Biochemist: The target is vibriobactin-specific isochorismatase from Bacilli: MIWLDKTRYSAFAGTNLAILLKERNIEEVHLVGVCTDICILHTAVDAYNLGISTVIYANAVASFDAAGHDWALRHFEHTLGATVVK

The starting antibody Fv, numbered sequentially along its heavy (HC) and light (LC) chains, is: VH: EVQLQQSGAELARPGASVKLSCKASGYTSIWASYQWVKQRPGQGLEWIGAIATINGNTRYIQNFKGKATLTADKSSSTAYMQLSSLASEDSAVYYCARLEFDGDYSALAYWGQGTSVTVSS VL: DIVMTQSPASLSMAIGEKVTIRCITSTDVLKYVNWYQQKPGEPPKLLISESNKLQPGVPSRFSSSGYGTDFVFTIENMLSEDVADYYCLQDDRKPLTFGGGTKLEIK

The two are predicted to dock like this:
Amino acid sequence: MIWLDKTRYSAFAGTNLAILLKERNIEEVHLVGVCTDICILHTAVDAYNLGISTVIYANAVASFDAAGHDWALRHFEHTLGATVVK
Amino acid sequence: EVQLQQSGAELARPGASVKLSCKASGYTSIWASYQWVKQRPGQGLEWIGAIATINGNTRYIQNFKGKATLTADKSSSTAYMQLSSLASEDSAVYYCARLEFDGDYSALAYWGQGTSVTVSS
Amino acid sequence: DIVMTQSPASLSMAIGEKVTIRCITSTDVLKYVNWYQQKPGEPPKLLISESNKLQPGVPSRFSSSGYGTDFVFTIENMLSEDVADYYCLQDDRKPLTFGGGTKLEIK
């Protein structure tokens, strides 16, 4: 297990995550955690821009804002082309 | 194939609490959720809430916030639902279902046999 | 919460006839409607997921279609073993919500 400390919303921002994934030939990431419309969103957007496929587990993500949560899940699926596991 | 065994029937007095269990056996992964459904006699199905096994994330329908509390024990592959402050309208059959995060299917395919809860005054 | 309006509430059909059950959602749920069969004393059984994906072991006389807000479930050539209650469910977003159910009987 690898621990990365982040200082921004995206797990990629200011970390060596992209390098670690490249070194291991990882082309797909699976996202769980909080908040769906904040850290998960920003991480998914970065993965998209890096050409890394994403899978979001809808039952394993959450937000304080129900509307933001639902919007983010739709955004992942339709705009980012991610797989959303309902 | 996953099989779900629910705990036995409960008879309770108004104001009491009960804790229902749902034990999974067969091939199981940490990538799943347990979901709970209520059905009163002769009535339809009502979703209560869900708990994700990987991180304990929960979601409830508004009517059951404060009424139901979902927990899970990964080591025993068992999910729990506690119903508090029981009233006559809580008398129903309660189903657990397990959603596997497996492939393209993300639907409630695995169901327990149901647990009958009767609240008598 | 998304309201699922299922119709008819009950239906009597002769063996060999076509059964049609409809679900209308209060908002767009894309393809995310599932169909369940429930016989007395049993838990619900998943027949169809994601509007049109037939589950393994379910006979091909069962089918469904729809996208957005309007969904149709069909049994071709009804058999006596199809007597049950049927429910639609949306799982696009939480909370999950069921239709009111359709009681299917033999005429």

Structural biologist: All the structures and binding outcomes we discuss come from computational prediction, not measurement.

Biochemist: What does HC A52->I do in CDR-H2?

Structural biologist: It is predicted to diminish binding, so the starting design remains the incumbent. HC A52 rests against target N59 and A60, whereas the isoleucine candidate cannot be placed reliably. A branched side chain may need more room than this spot offers.

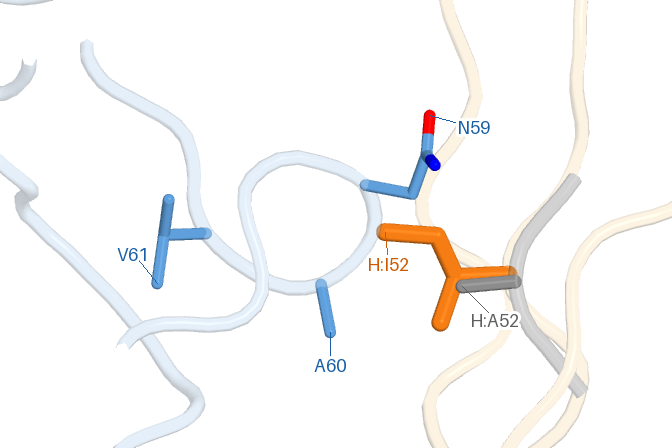
HC A52->I is overlaid on the earlier pose near target N59, A60 and V61, with the old side chain gray, the new one orange and the target's residues blue. Here and below, any dashes link polar atoms that lie close in one sampled model; some don't hold up in repeat predictions, and the text doesn't count them.

Biochemist: What about HC W31->D in CDR-H1?

Structural biologist: Predicted binding is weaker, and tryptophan stays. Its ring lies against target Y57, while aspartate yields no dependable arrangement. A small, charged group is probably a poor substitute for that aromatic surface.

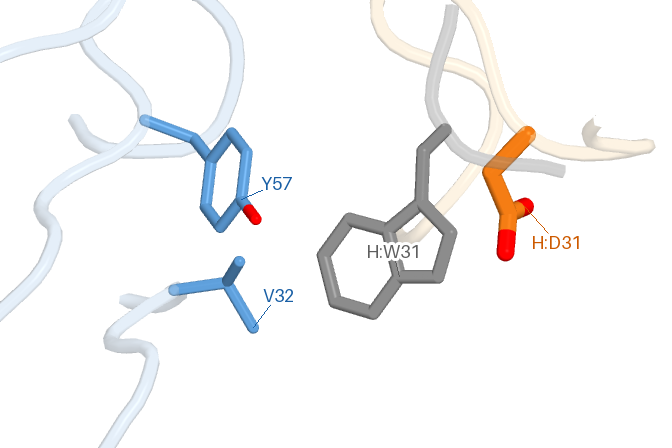
HC W31->D is overlaid on the earlier pose beside target V32 and Y57.

Biochemist: How does HC I54->W + N55->Q + R59->F fare?

Structural biologist: This CDR-H2 combination is expected to reduce affinity and is dropped. In the incumbent, HC N55 hydrogen-bonds to the backbone of target A60, HC I54 grazes target V32 and A60, and HC R59 just reaches target H69. The new contacts are uncertain. Extra bulk or a displaced amide could matter, but no single replacement can be blamed.

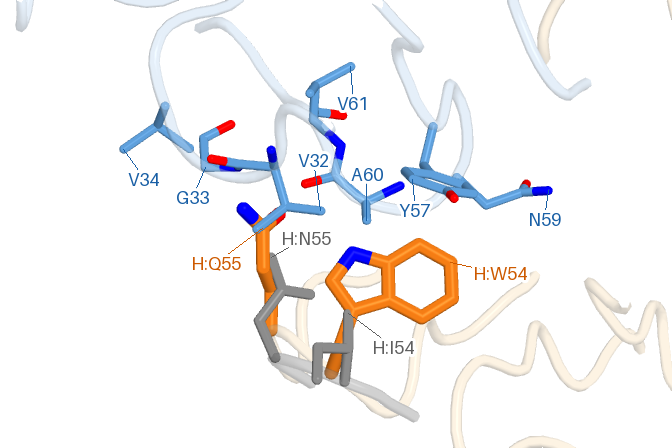
HC I54->W + N55->Q is overlaid on the earlier pose near target V32, Y57, N59 and A60.

Biochemist: And HC R59->Y + L99->V + S106->G?

Structural biologist: Together they are predicted to boost binding, making this candidate the incumbent. HC R59 only brushes target H69, and HC L99 in CDR-H3 only brushes target N59 and K86; their replacements make no consistent contact. HC G106 comes just within reach of target V85 and K86, where serine has no lasting contact, and HC F101 loses its packing against target N59. These contacts do not explain the gain.

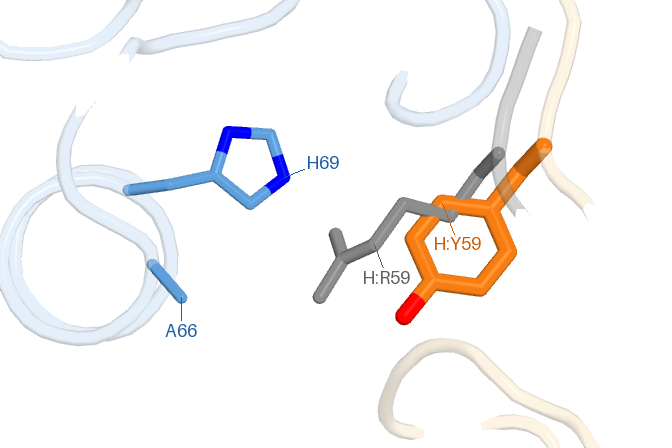
HC R59->Y is shown with target A66 and H69.

Biochemist: What happens with LC L30->D in CDR-L1?

Structural biologist: Predicted binding is much weaker, so leucine stays. It nestles against target R74 and H78, and the aspartate candidate has no trustworthy placement. An acid might seem suited to arginine, but in these surroundings nonpolar packing appears more valuable, and nearby target E77 could repel the charge.

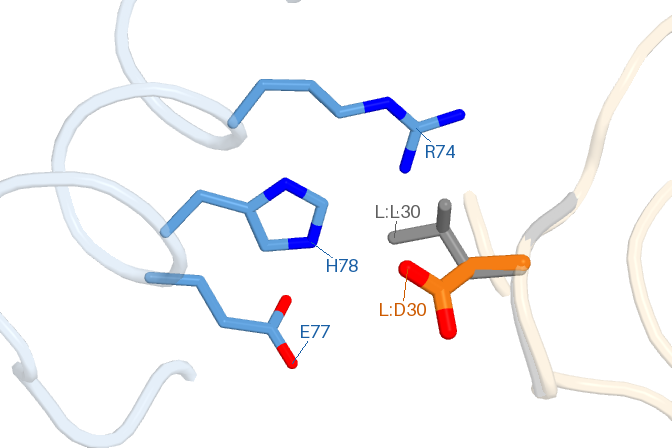
LC L30->D is overlaid on the earlier pose near target R74, E77 and H78.

Biochemist: What about LC L30->Q + Y32->D + R93->V?

Structural biologist: The combination is predicted to be harmless but offers no clear gain, so the incumbent stands. LC Q30 keeps leucine's contact with target R74 but loses H78. LC Y32 hydrogen-bonds to target E77 and lies against E77 and K86; aspartate instead forms a salt bridge with target K86 while sitting near the like-charged E77. In CDR-L3, LC V93 still contacts target D70 and removes a positive charge beside target R74.

Elsewhere, HC W31 gains contact with target V32, HC Q35 hydrogen-bonds to the target K86 backbone, and LC E50 approaches the similarly acidic target E77. HC F101 leaves target Y57, and LC D92 loses its backbone hydrogen bond to target K86. Gains and losses plausibly cancel.

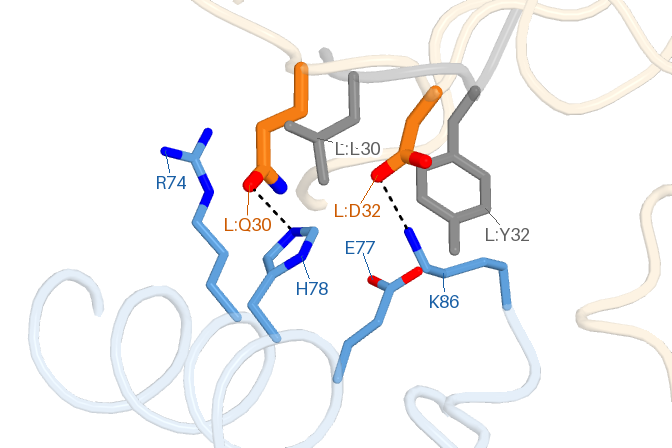
LC L30->Q + Y32->D is shown with target R74, E77, H78 and K86.

Biochemist: And LC L30->Q alone?

Structural biologist: It is expected to reduce affinity sharply and is discarded. No reliable arrangement takes the place of leucine's packing against target R74 and H78. Glutamine is tolerated alongside LC Y32->D + R93->V, so its effect seems to depend on its neighbors.

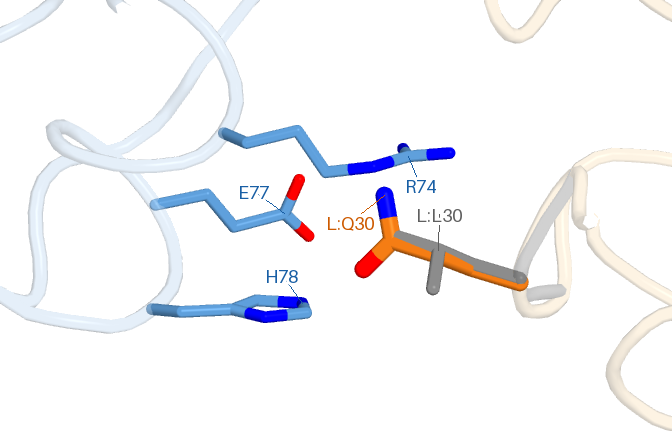
LC L30->Q is overlaid on the earlier pose beside target R74, E77 and H78.

Biochemist: What does HC I54->R do?

Structural biologist: It is predicted to be very harmful, and isoleucine stays. In the incumbent, HC I54 sits against target V32, while arginine leaves the complex poorly defined. A long, charged side chain probably suits that small nonpolar contact badly.

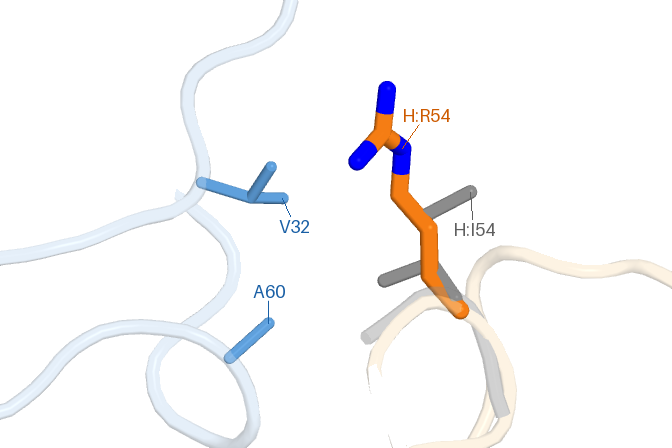
HC I54->R is overlaid on the earlier pose near target V32 and A60.

Biochemist: How about HC I54->V + LC L30->G + LC K31->Y?

Structural biologist: Predicted binding is far weaker, leaving the incumbent in place. Valine trims the side chain touching target V32, glycine removes the one against target R74 and H78, and tyrosine replaces a lysine that skims target E77. Lost packing is a plausible cause, but the new contacts are uncertain and the effects cannot be separated.

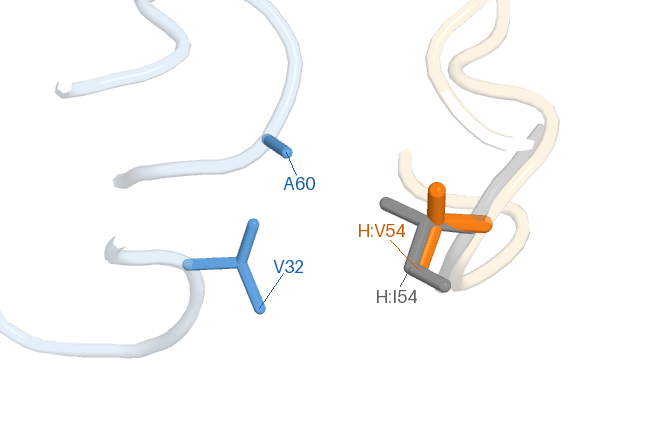
HC I54->V is overlaid on the earlier pose beside target V32 and A60.

Biochemist: What comes of LC N52->S in CDR-L2?

Structural biologist: Predicted binding is essentially unchanged, and asparagine is retained. Neither side chain touches the target consistently, which may explain the tolerance. HC W31 picks up contact with target V32 without evident benefit.

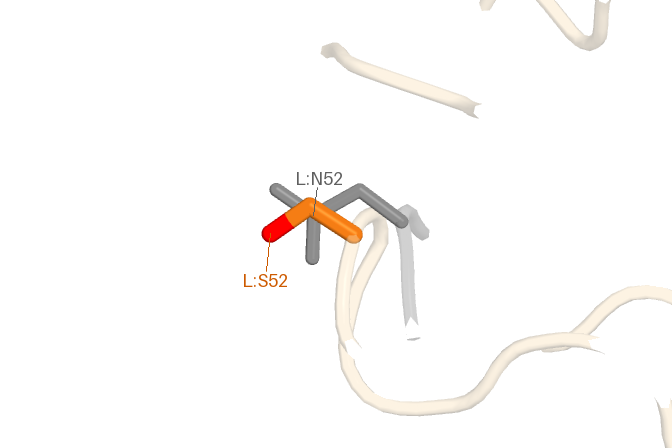
LC N52->S is shown with no target residue close enough to draw.

Biochemist: And LC Y32->L?

Structural biologist: That is predicted to diminish binding greatly, so tyrosine stays. Leucine lacks both the ring that lies against target E77 and K86 and the hydroxyl that can bond to E77, and the candidate has no convincing placement. Since aspartate is tolerated in the earlier combination, this charged patch may need a polar partner.

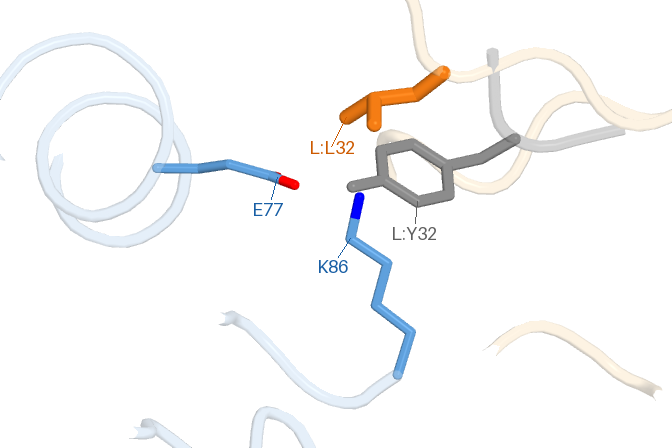
LC Y32->L is shown with target E77 and K86.

Biochemist: What about HC I54->L?

Structural biologist: It is expected to reduce affinity substantially and is not kept. Isoleucine contacts target V32, but leucine's contacts cannot be assigned. The two are equally large and both nonpolar, suggesting that the position of the branch matters here.

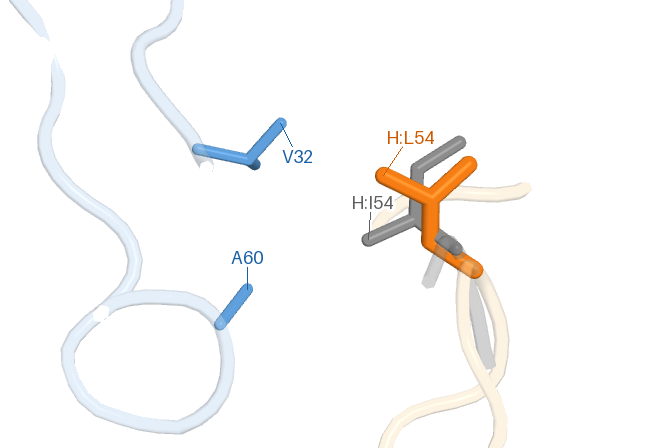
HC I54->L is shown with target V32 and A60.

Biochemist: How does HC W31->F fare?

Structural biologist: Predicted binding is stronger, and this candidate becomes the incumbent. Both rings rest against target H30 and Y57, so the contacts alone do not explain the gain. Taken with the aspartate result, it suggests an aromatic site where the smaller ring fits more comfortably.

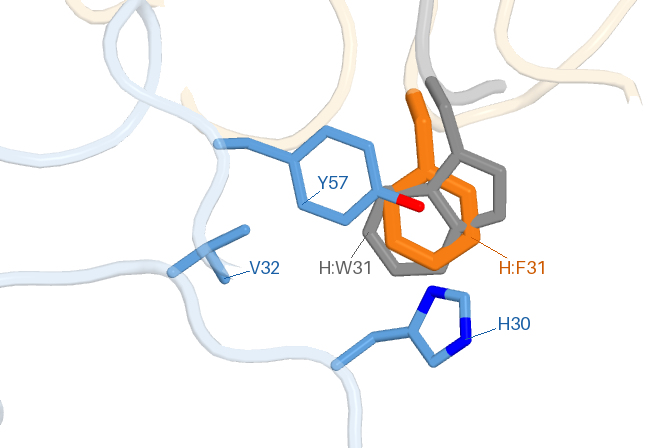
HC W31->F is shown with target H30, V32 and Y57.

Biochemist: What happens with LC D92->V in CDR-L3?

Structural biologist: It is predicted to be severely harmful, so aspartate remains. LC D92 forms salt bridges with target R74 and K86, plus a backbone hydrogen bond to K86. Valine gives no dependable complex, probably because it cannot pair with either positive charge.

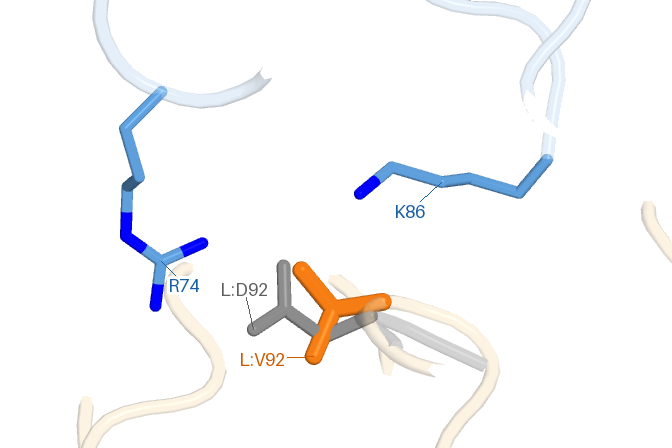
LC D92->V is overlaid on the earlier pose near target R74 and K86.

Biochemist: And HC G106->S?

Structural biologist: Restoring serine is predicted to be helpful, giving a new incumbent. Glycine has no persistent contact at this stage, whereas serine fits against target V85 and hydrogen-bonds to the target K86 backbone, which likely explains the gain. The earlier triple replacement may therefore owe its advantage to its other members.

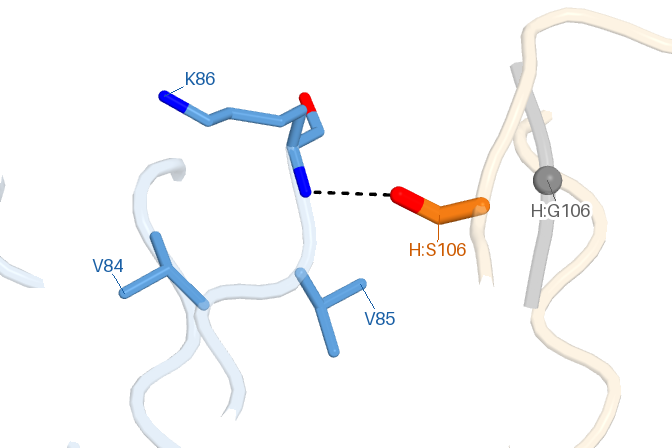
HC G106->S is shown with target V84, V85 and K86.

Biochemist: Which design is best overall?

Structural biologist: The one carrying HC W31->F + R59->Y + L99->V, with the light chain unchanged. Its predicted binding is far stronger than the starting design's, with moderate confidence in the modelled interface. Its sequence is: VH: EVQLQQSGAELARPGASVKLSCKASGYTSIFASYQWVKQRPGQGLEWIGAIATINGNTYYIQNFKGKATLTADKSSSTAYMQLSSLASEDSAVYYCARVEFDGDYSALAYWGQGTSVTVSS VL: DIVMTQSPASLSMAIGEKVTIRCITSTDVLKYVNWYQQKPGEPPKLLISESNKLQPGVPSRFSSSGYGTDFVFTIENMLSEDVADYYCLQDDRKPLTFGGGTKLEIK

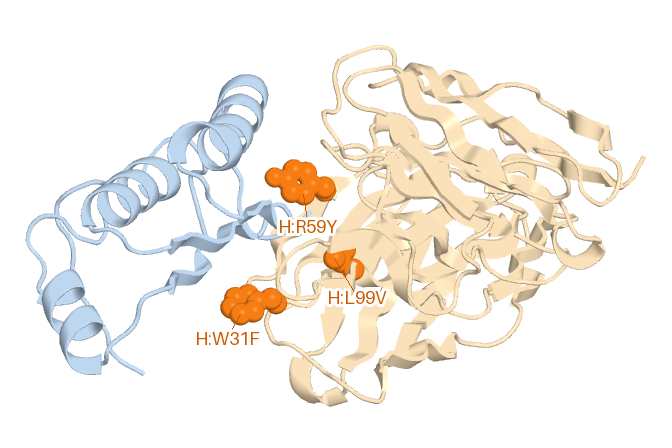
The whole final complex shows the target in pale blue and the binder in pale orange, with side chains that differ from the start as orange spheres.

Biochemist: What does this target want from a binder?

Structural biologist: On the heavy chain, the predictions favor closely fitted nonpolar groups: phenylalanine at HC 31 against target H30, V32 and Y57, a small alanine at HC 52 against target N59 and A60, and isoleucine at HC 54 against target V32. Serine at HC 106 supplies a hydrogen bond to the target K86 backbone.

Other contacts in the final model are not tested individually. HC N55 and N57 hydrogen-bond to the target backbone along N59 to V61, and HC F101 covers target V55, T83 and V85. HC Y59 now touches target N59 and hydrogen-bonds to target H69 and the V61 backbone.

On the light chain, the predictions favor leucine at LC 30 against target R74 and H78, tyrosine at LC 32 bonding to target E77, and aspartate at LC 92 bridging target R74 and K86. They argue against adding bulk at HC 52, putting an acid at HC 31, reshaping HC 54, or using purely aliphatic side chains at LC 32 or 92. A polar replacement at LC 30 is tolerated only when its neighbors change with it.